Biochemist: What is the target, and what do we start from?

Structural biologist: It is a DUF934 domain-containing protein from Azonexaceae. An antibody Fv meets it at a site made mostly of loops and helices.

Biochemist: The target sequence is: MEPPMKRIIKNGTVVDDGWQILTASDFKPGLLAGKARRIILPLQSYLKHADAISNSVASVGALLEPDDDPASLLPHLGRLPLIAVNFPSFVDGRGYSIGRLLRSRYAFTGELRAVGDILRDQLYFLGRCGFNAFALREDQDPDAALGAFADYAWQPDTSGPFKAESSRRDG

The starting Fv, numbered sequentially along each chain, is: VH: EVQLVESGGGLVQPGGSLRLSCSASGFTFSDYFMHWVRQVPGKGLVWISFTYPDGSSAAYADSVRGRFIISRDNAKNTLYLEMNNLRGEDTAVYYCARLAPGVSDWGQGTLVTVSS VL: DIQLTQSPDSLAVSLGERATINCKSSQSLVYSYSGKNGLNWYQQRPGQPPRLLIHWASTRNSGVPDRFSGSGFGTDFTLTITSLQAEDVAIYYCQQQYSKRLTFGQGTKLEIK

Predicted starting complex, target first:
Amino acid sequence: MEPPMKRIIKNGTVVDDGWQILTASDFKPGLLAGKARRIILPLQSYLKHADAISNSVASVGALLEPDDDPASLLPHLGRLPLIAVNFPSFVDGRGYSIGRLLRSRYAFTGELRAVGDILRDQLYFLGRCGFNAFALREDQDPDAALGAFADYAWQPDTSGPFKAESSRRDG
Amino acid sequence: EVQLVESGGGLVQPGGSLRLSCSASGFTFSDYFMHWVRQVPGKGLVWISFTYPDGSSAAYADSVRGRFIISRDNAKNTLYLEMNNLRGEDTAVYYCARLAPGVSDWGQGTLVTVSS
Amino acid sequence: DIQLTQSPDSLAVSLGERATINCKSSQSLVYSYSGKNGLNWYQQRPGQPPRLLIHWASTRNSGVPDRFSGSGFGTDFTLTITSLQAEDVAIYYCQQQYSKRLTFGQGTKLEIK
């Protein structure tokens, strides 16, 4: 029996994840030939191969690190199906501001995913920043954590959970 | 240049209260978890608490839970520690810190002395 | 809470020689997502606040001289200082960021022999 796919929380439900994050060294342009391929590239790899990506049938997302500049993705937002933001540690708060910028100021409408050291305690706050997908740290049960999303019936958008009424609802 | 400046330390009697402040500059304060760490003179570092970038939640060491309250005012770039029911073992230098992977900024500390 | 135990509690090393400080964690500090270890090393010189030397167990922080290096995996970690210099006299702490409640080792005092 093949190993089960990774499970994540997306739009308030637990789903199987079909996306694969690659390092710059793991990426080969030939991977773009596969129509069923769903890959996520580090920002600089995405930008380096942007023309090949736009000419391909592959679904390709971008991964932002805390010190990356999300403005670099502005020319590509219309084609990006997914942007992942890495949280190297749960105490690294820079990813929250990146998510808020992408969702609110840049009006990104695709999947905005939090990855890395994501604990259930962060999910409500991440949702308020505009994240709609969450790859939890392995020791976190996504089914148990879903209860923390009772308020996530709303969709992330430019007006998001940071409007006065929405952002203060639980607090 | 990143700067963190603590204030509000001093002498207080057991059972008393004290409020520490930490003024931050040189970085986008609202992007970061902020921490308090204390050090008894001549002893090691002991983590006390952190608060989320927007101040919506916090974590505490067991030794201070229920007595200390961390908070922040992002409009003023200021971190706070409200210390209640102080005990002799709370005597220490209190550091304000910005801690993240590869990021570590500390103030010079403010001394709190709890003595009769 | 994750306990970090450093060894030795103090050591004296001649100028130009090697110092080795160990840190043992009561549980694994490995993030399964990245394979990285949530362990940091700090230096604290007399009268100064702590300074970050190493993060992720082995990554030298910006501005830290090459004579400082970190190694280890899981529960056992080592800070190595080669070509010891006078300014390296300090107390060294390991610190974990794997748990929400961060903890420090008890510290290791390094002196010139």

How do they meet?

Structural biologist: VH covers the target's stretch from Pro88 to Ser97 and reaches Phe125. VL shares Pro88 and Phe90 and extends to the target's charged Asp117, Asp121, Arg137 and Glu138. Binder residues always carry VH or VL here; the rest are the target's. All structures and outcomes are predictions, so real binding may differ.

Biochemist: With that design as the reference, what do VL Y33P and VL Q97D do?

Structural biologist: They give a large predicted loss. VL Tyr33 originally rests against Gly116, and VL Gln97 grazes Ser89 and Phe90. The mutant cannot be placed reliably, so there are no new contacts to explain why.

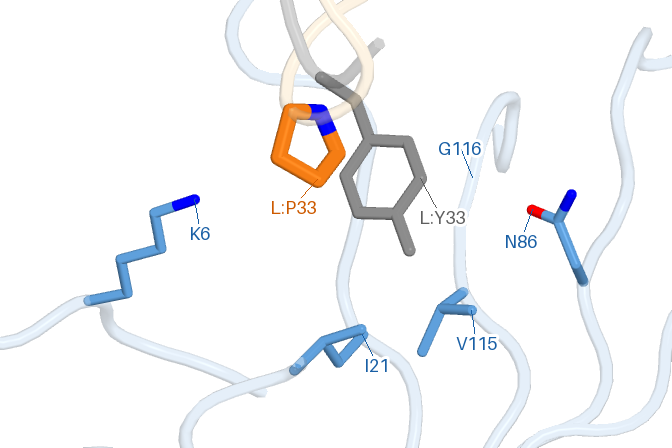
VL Y33P is shown with the old side chain gray, the new one orange and target residues, including Ile21, Val115 and Gly116, blue. These views use one predicted model apiece and draw its polar contacts as dashes; the text follows the consensus of the predictions, so the two can differ.

Biochemist: What about VL N37A with VL Q97F?

Structural biologist: The modelled interaction gets much weaker. VL position 37 has no lasting contact either way. VL Phe97 presses against Ser89, but the antibody shifts: VH Asp31 loses its backbone hydrogen bond with Arg94, and VH Phe33 leaves Asp92 and Gly93. The new ring may be too bulky.

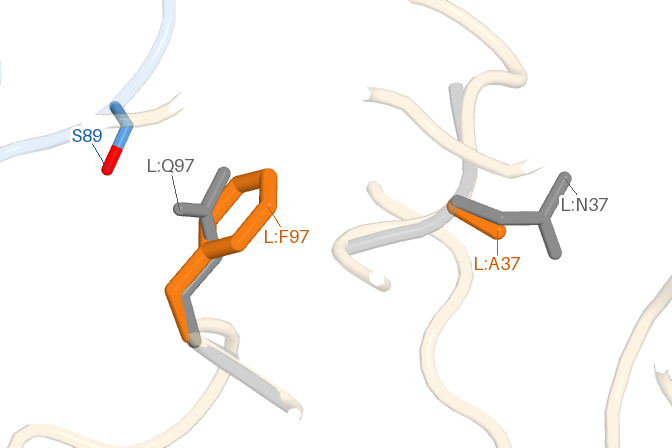
VL Q97F and VL N37A appear with target Ser89, the reference overlaid on the mutant's pose.

Biochemist: And VL Q97Y with VL S99W?

Structural biologist: That pair is predicted to be very damaging. VL Tyr97 sits more firmly against Ser89, while VL Trp99 skims Phe90, as the serine does, plus Arg137 and Gln140. Further contacts form elsewhere, so the contacts do not explain the loss.

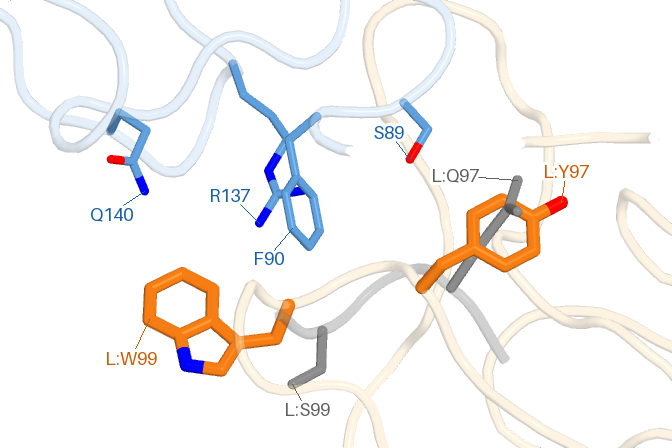
VL Q97Y and VL S99W are drawn with target Ser89, Phe90, Arg137 and Gln140.

Biochemist: How do VL G38S and VL W56R fare?

Structural biologist: They bring a predicted gain, and this mutant becomes the reference. VL Ser38 adds a light touch on Asp117, while VL Arg56 only grazes Pro88, where the tryptophan lies snugly. Elsewhere, the VH Pro101 backbone hydrogen-bonds to Arg94, and VL Tyr31 to the Pro88 backbone. Those new bonds may help, but neither mutation can take the credit alone.

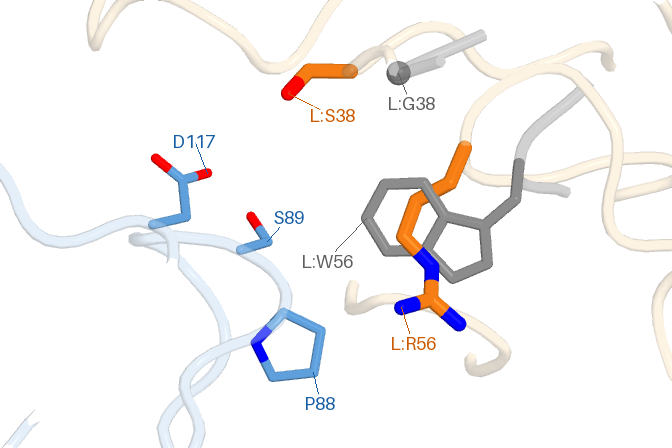
VL W56R and VL G38S are shown with target Pro88, Ser89 and Asp117.

Biochemist: What happens with VH S104A and VL Y33F?

Structural biologist: The predicted loss is large. VH position 104 makes no stable contact before or after. VL Tyr33 has none in this reference, whereas the phenylalanine, lacking the hydroxyl, nestles against Ile21, Val115 and Gly116. That looks chemically reasonable and leaves the loss unexplained.

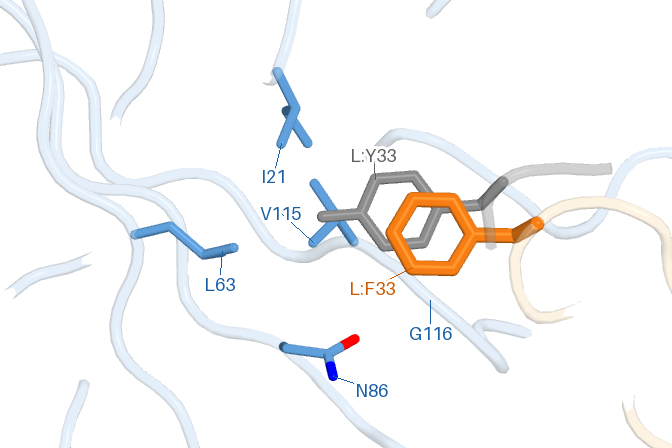
VL Y33F appears with target Ile21, Leu63, Asn86, Val115 and Gly116.

Biochemist: And VH F33E with VL R56Y?

Structural biologist: The modelled interaction gets far weaker. VH Phe33 covers Val91, Asp92, Gly93 and Tyr96, but glutamate merely brushes Arg94 in a different pose. VL position 56 trades its slight Pro88 contact for a hydrogen bond to Asp67. A carboxylate probably makes a poor substitute for a broad nonpolar ring, especially beside Asp92.

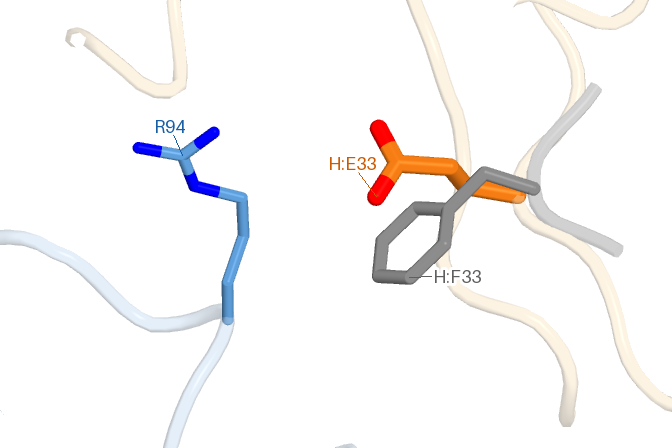
VH F33E is drawn with target Arg94, the reference overlaid on the mutant's pose.

Biochemist: What do VH Y52W and VL S32R give?

Structural biologist: A large predicted loss. In the reference, VH Tyr52 leans on Phe125 and VL Ser32 just reaches Glu138. Arginine might seem a natural partner for that glutamate, but no dependable pose emerges, and the cause stays open.

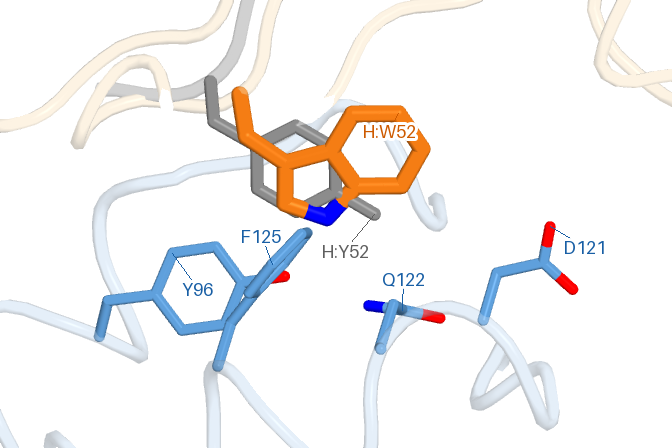
VH Y52W is shown with target Tyr96, Asp121, Gln122 and Phe125.

Biochemist: How about VH S57G with VL Q97L?

Structural biologist: These are predicted to be advantageous, and both enter the reference. VL Leu97 settles against Phe90 and Val91, which glutamine only skims, and VH Gly57 gains a faint contact with Phe125. As the antibody shifts, VH Asp54 forms a salt bridge with target Arg100 and VH Ser56 meets Phe125. The two recently gained hydrogen bonds go, as does the contact of VH Ala100 with Asp92. Leucine plausibly suits this greasy patch without an aromatic ring's bulk, though the flexible glycine may matter too.

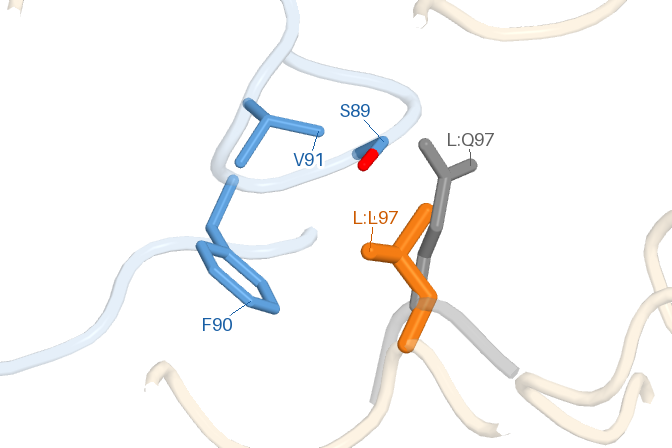
VL Q97L appears with target Ser89, Phe90 and Val91.

Biochemist: What follows from VH F33D and VH S56I?

Structural biologist: They are predicted to be severely damaging. The antibody sits differently, with VH Asp33 grazing Arg94 instead of covering the patch from Val91 to Tyr96. VH position 56 exchanges Phe125 and a hydrogen bond to Arg128 for a backbone bond to Arg168. Losing the ring is again a likely contributor.

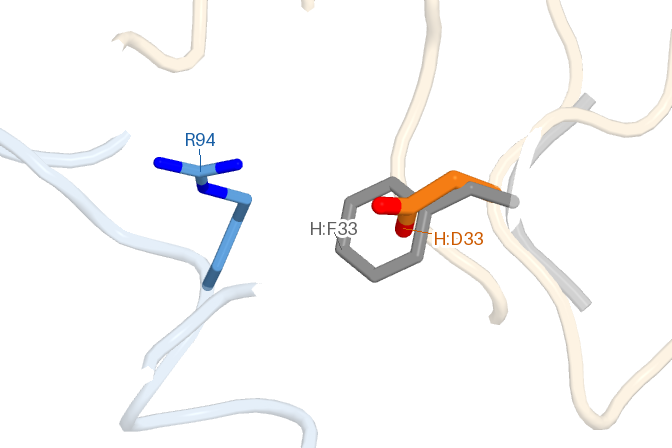
VH F33D is shown with target Arg94, the reference superimposed on the mutant's pose.

Biochemist: And VH F33L with VH F50N?

Structural biologist: The modelled interaction gets much weaker. In another altered pose, VH Leu33 lies against Arg94, off the ring's patch, and VH Asn50 loses the phenylalanine's hold on Phe90 and Val91. Hydrophobicity alone may not suffice at VH position 33, although two rings are removed at once.

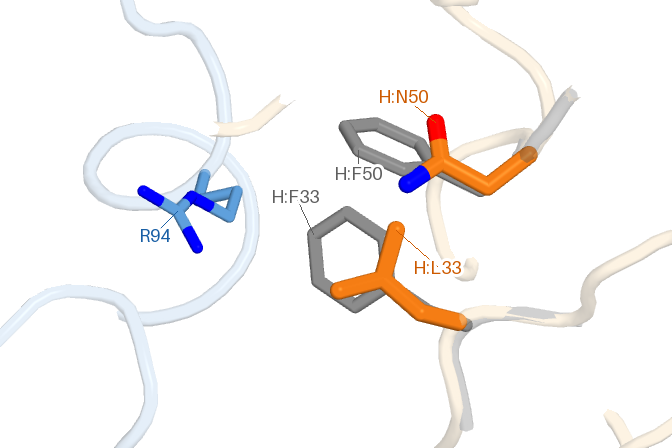
VH F33L and VH F50N appear with target Arg94, the reference overlaid on the mutant's pose.

Biochemist: What of VH Y52A with VH P101K?

Structural biologist: This mutant shows a heavy predicted loss. VH Tyr52 normally contacts Tyr96, Gln122 and Phe125, while VH Pro101 fits against Pro88, Ser89 and Asp92. Removing a broad ring and a loop-stiffening proline could undo both patches, but the mutant's placement is too uncertain to tell.

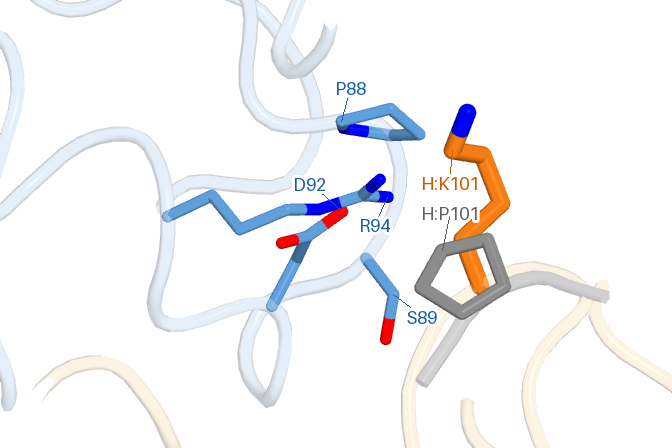
VH P101K is laid onto the reference pose with target Pro88, Ser89, Asp92 and Arg94.

Biochemist: How do VL Y98R and VL S99F turn out?

Structural biologist: They are predicted to be highly damaging. VL Arg98 keeps the backbone bond to Arg137 and gains a salt bridge with Glu138, but loses the tyrosine's hydrogen bond to Asp139 and brings positive charge near Arg137, which may repel it. VL position 99 still only brushes Phe90. The antibody shifts, and VL Leu97 leaves Phe90 and Val91.

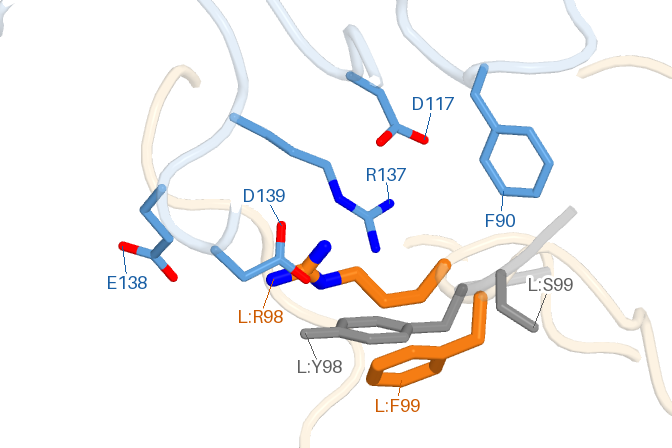
VL Y98R and VL S99F are drawn with target Phe90, Arg137, Glu138 and Asp139.

Biochemist: And VH Y32S with VL Y98L?

Structural biologist: A large predicted loss results. VH Ser32 gives up the tyrosine's contact with Arg94. VL Leu98 retains the Arg137 contacts but has no hydroxyl for Asp139. In the shifted pose, VH Asp31 gains a salt bridge with target Arg100 yet loses its backbone bond to Arg94. Either tyrosine may help hold the alignment.

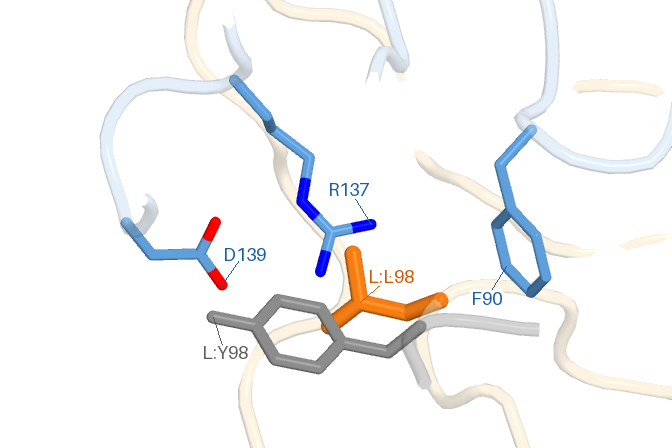
VL Y98L is shown with target Phe90, Arg137 and Asp139.

Biochemist: What about VH Y32Q with VL Y31D?

Structural biologist: Here the modelled interaction gets far weaker. VH Gln32 keeps only a trace of the Arg94 contact. VL Tyr31 lies against Asp117, Arg137 and Asp139, whereas aspartate just skims Gly116 and Asp117, probably an unwelcome charge among those acids. The pose moves, and VL Leu97 again loses Phe90 and Val91.

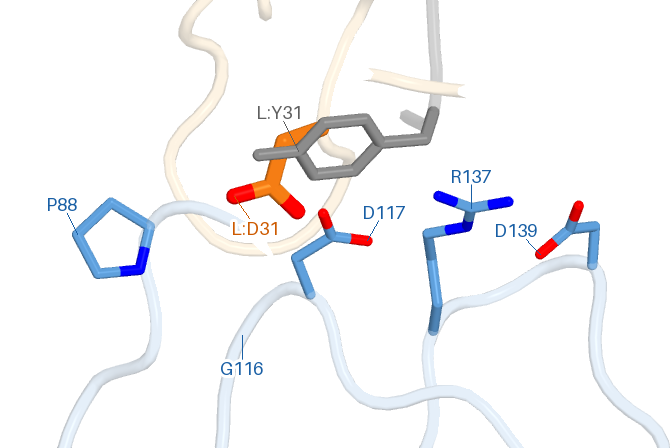
VL Y31D appears with target Gly116, Asp117, Arg137 and Asp139.

Biochemist: And VH A100I with VL R56W?

Structural biologist: The modelled interaction gets stronger, making this the reference. VH Ile100 reaches Val91 and Asp92, where alanine has no lasting contact. The restored VL Trp56 rests on Pro88, replacing arginine's hydrogen bond to that backbone. VL Tyr31 gains a hydrogen bond to Asp117 and VL Lys100 meets Phe90, although VH Pro101 leaves Pro88 and Asp92, and VL Leu97 leaves Phe90. Added nonpolar contact may explain the gain, through either mutation or both.

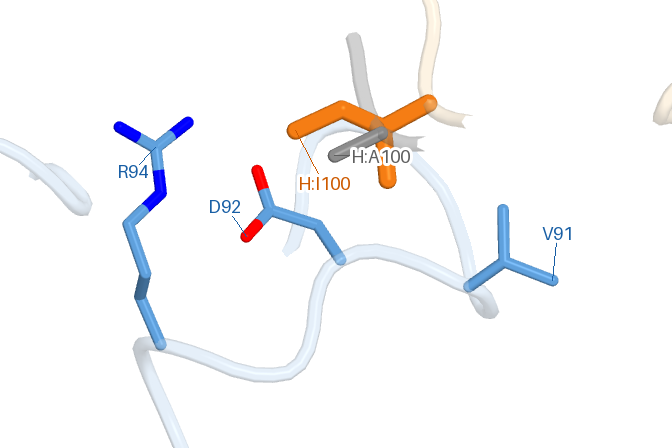
VH A100I is drawn with target Val91, Asp92 and Arg94.

Biochemist: Which design is best overall?

Structural biologist: That one, with a large predicted gain over the start. It carries VH S57G, VH A100I, VL G38S and VL Q97L, with VL position 56 back to tryptophan.

Its sequence is: VH: EVQLVESGGGLVQPGGSLRLSCSASGFTFSDYFMHWVRQVPGKGLVWISFTYPDGSGAAYADSVRGRFIISRDNAKNTLYLEMNNLRGEDTAVYYCARLIPGVSDWGQGTLVTVSS VL: DIQLTQSPDSLAVSLGERATINCKSSQSLVYSYSGKNSLNWYQQRPGQPPRLLIHWASTRNSGVPDRFSGSGFGTDFTLTITSLQAEDVAIYYCQQLYSKRLTFGQGTKLEIK

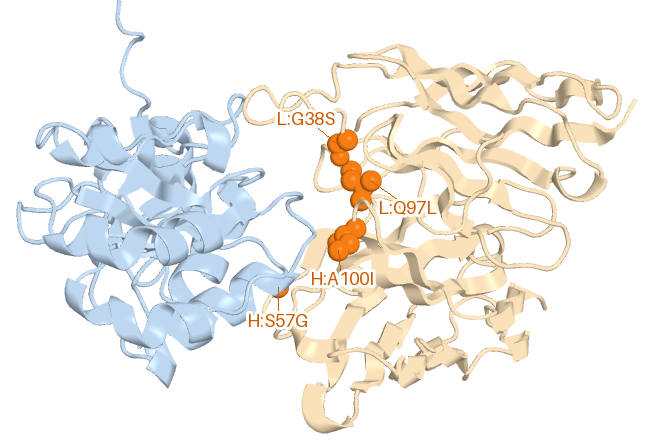
The final complex shows the target in pale blue, the binder in pale orange and side chains differing from the start as orange spheres.

Biochemist: So what does this target want from a binder?

Structural biologist: The predictions favor aromatic cover across the target's Phe90 to Tyr96 and Phe125, supplied by VH Tyr32, VH Phe33, VH Phe50 and VH Tyr52, with VH Asp31 bonding to the Arg94 backbone and VH Pro101 against Ser89. They favor branched aliphatic side chains at VH 100 and VL 97, and small residues at VH 57 and VL 38. At the charged edge, they favor VL Tyr31 and VL Tyr98, which combine ring contact with hydrogen bonding, while VL Lys100 pairs with Asp121. Both tryptophan and arginine at VL 56 appear in predicted gains.

They argue against stripping the central VH rings, putting aromatics or aspartate at VL 97, and placing like charges beside Asp92, Asp117 or Arg137. Every mutant carries two mutations, so each single-position preference remains an inference, and extra contacts alone do not ensure a predicted gain.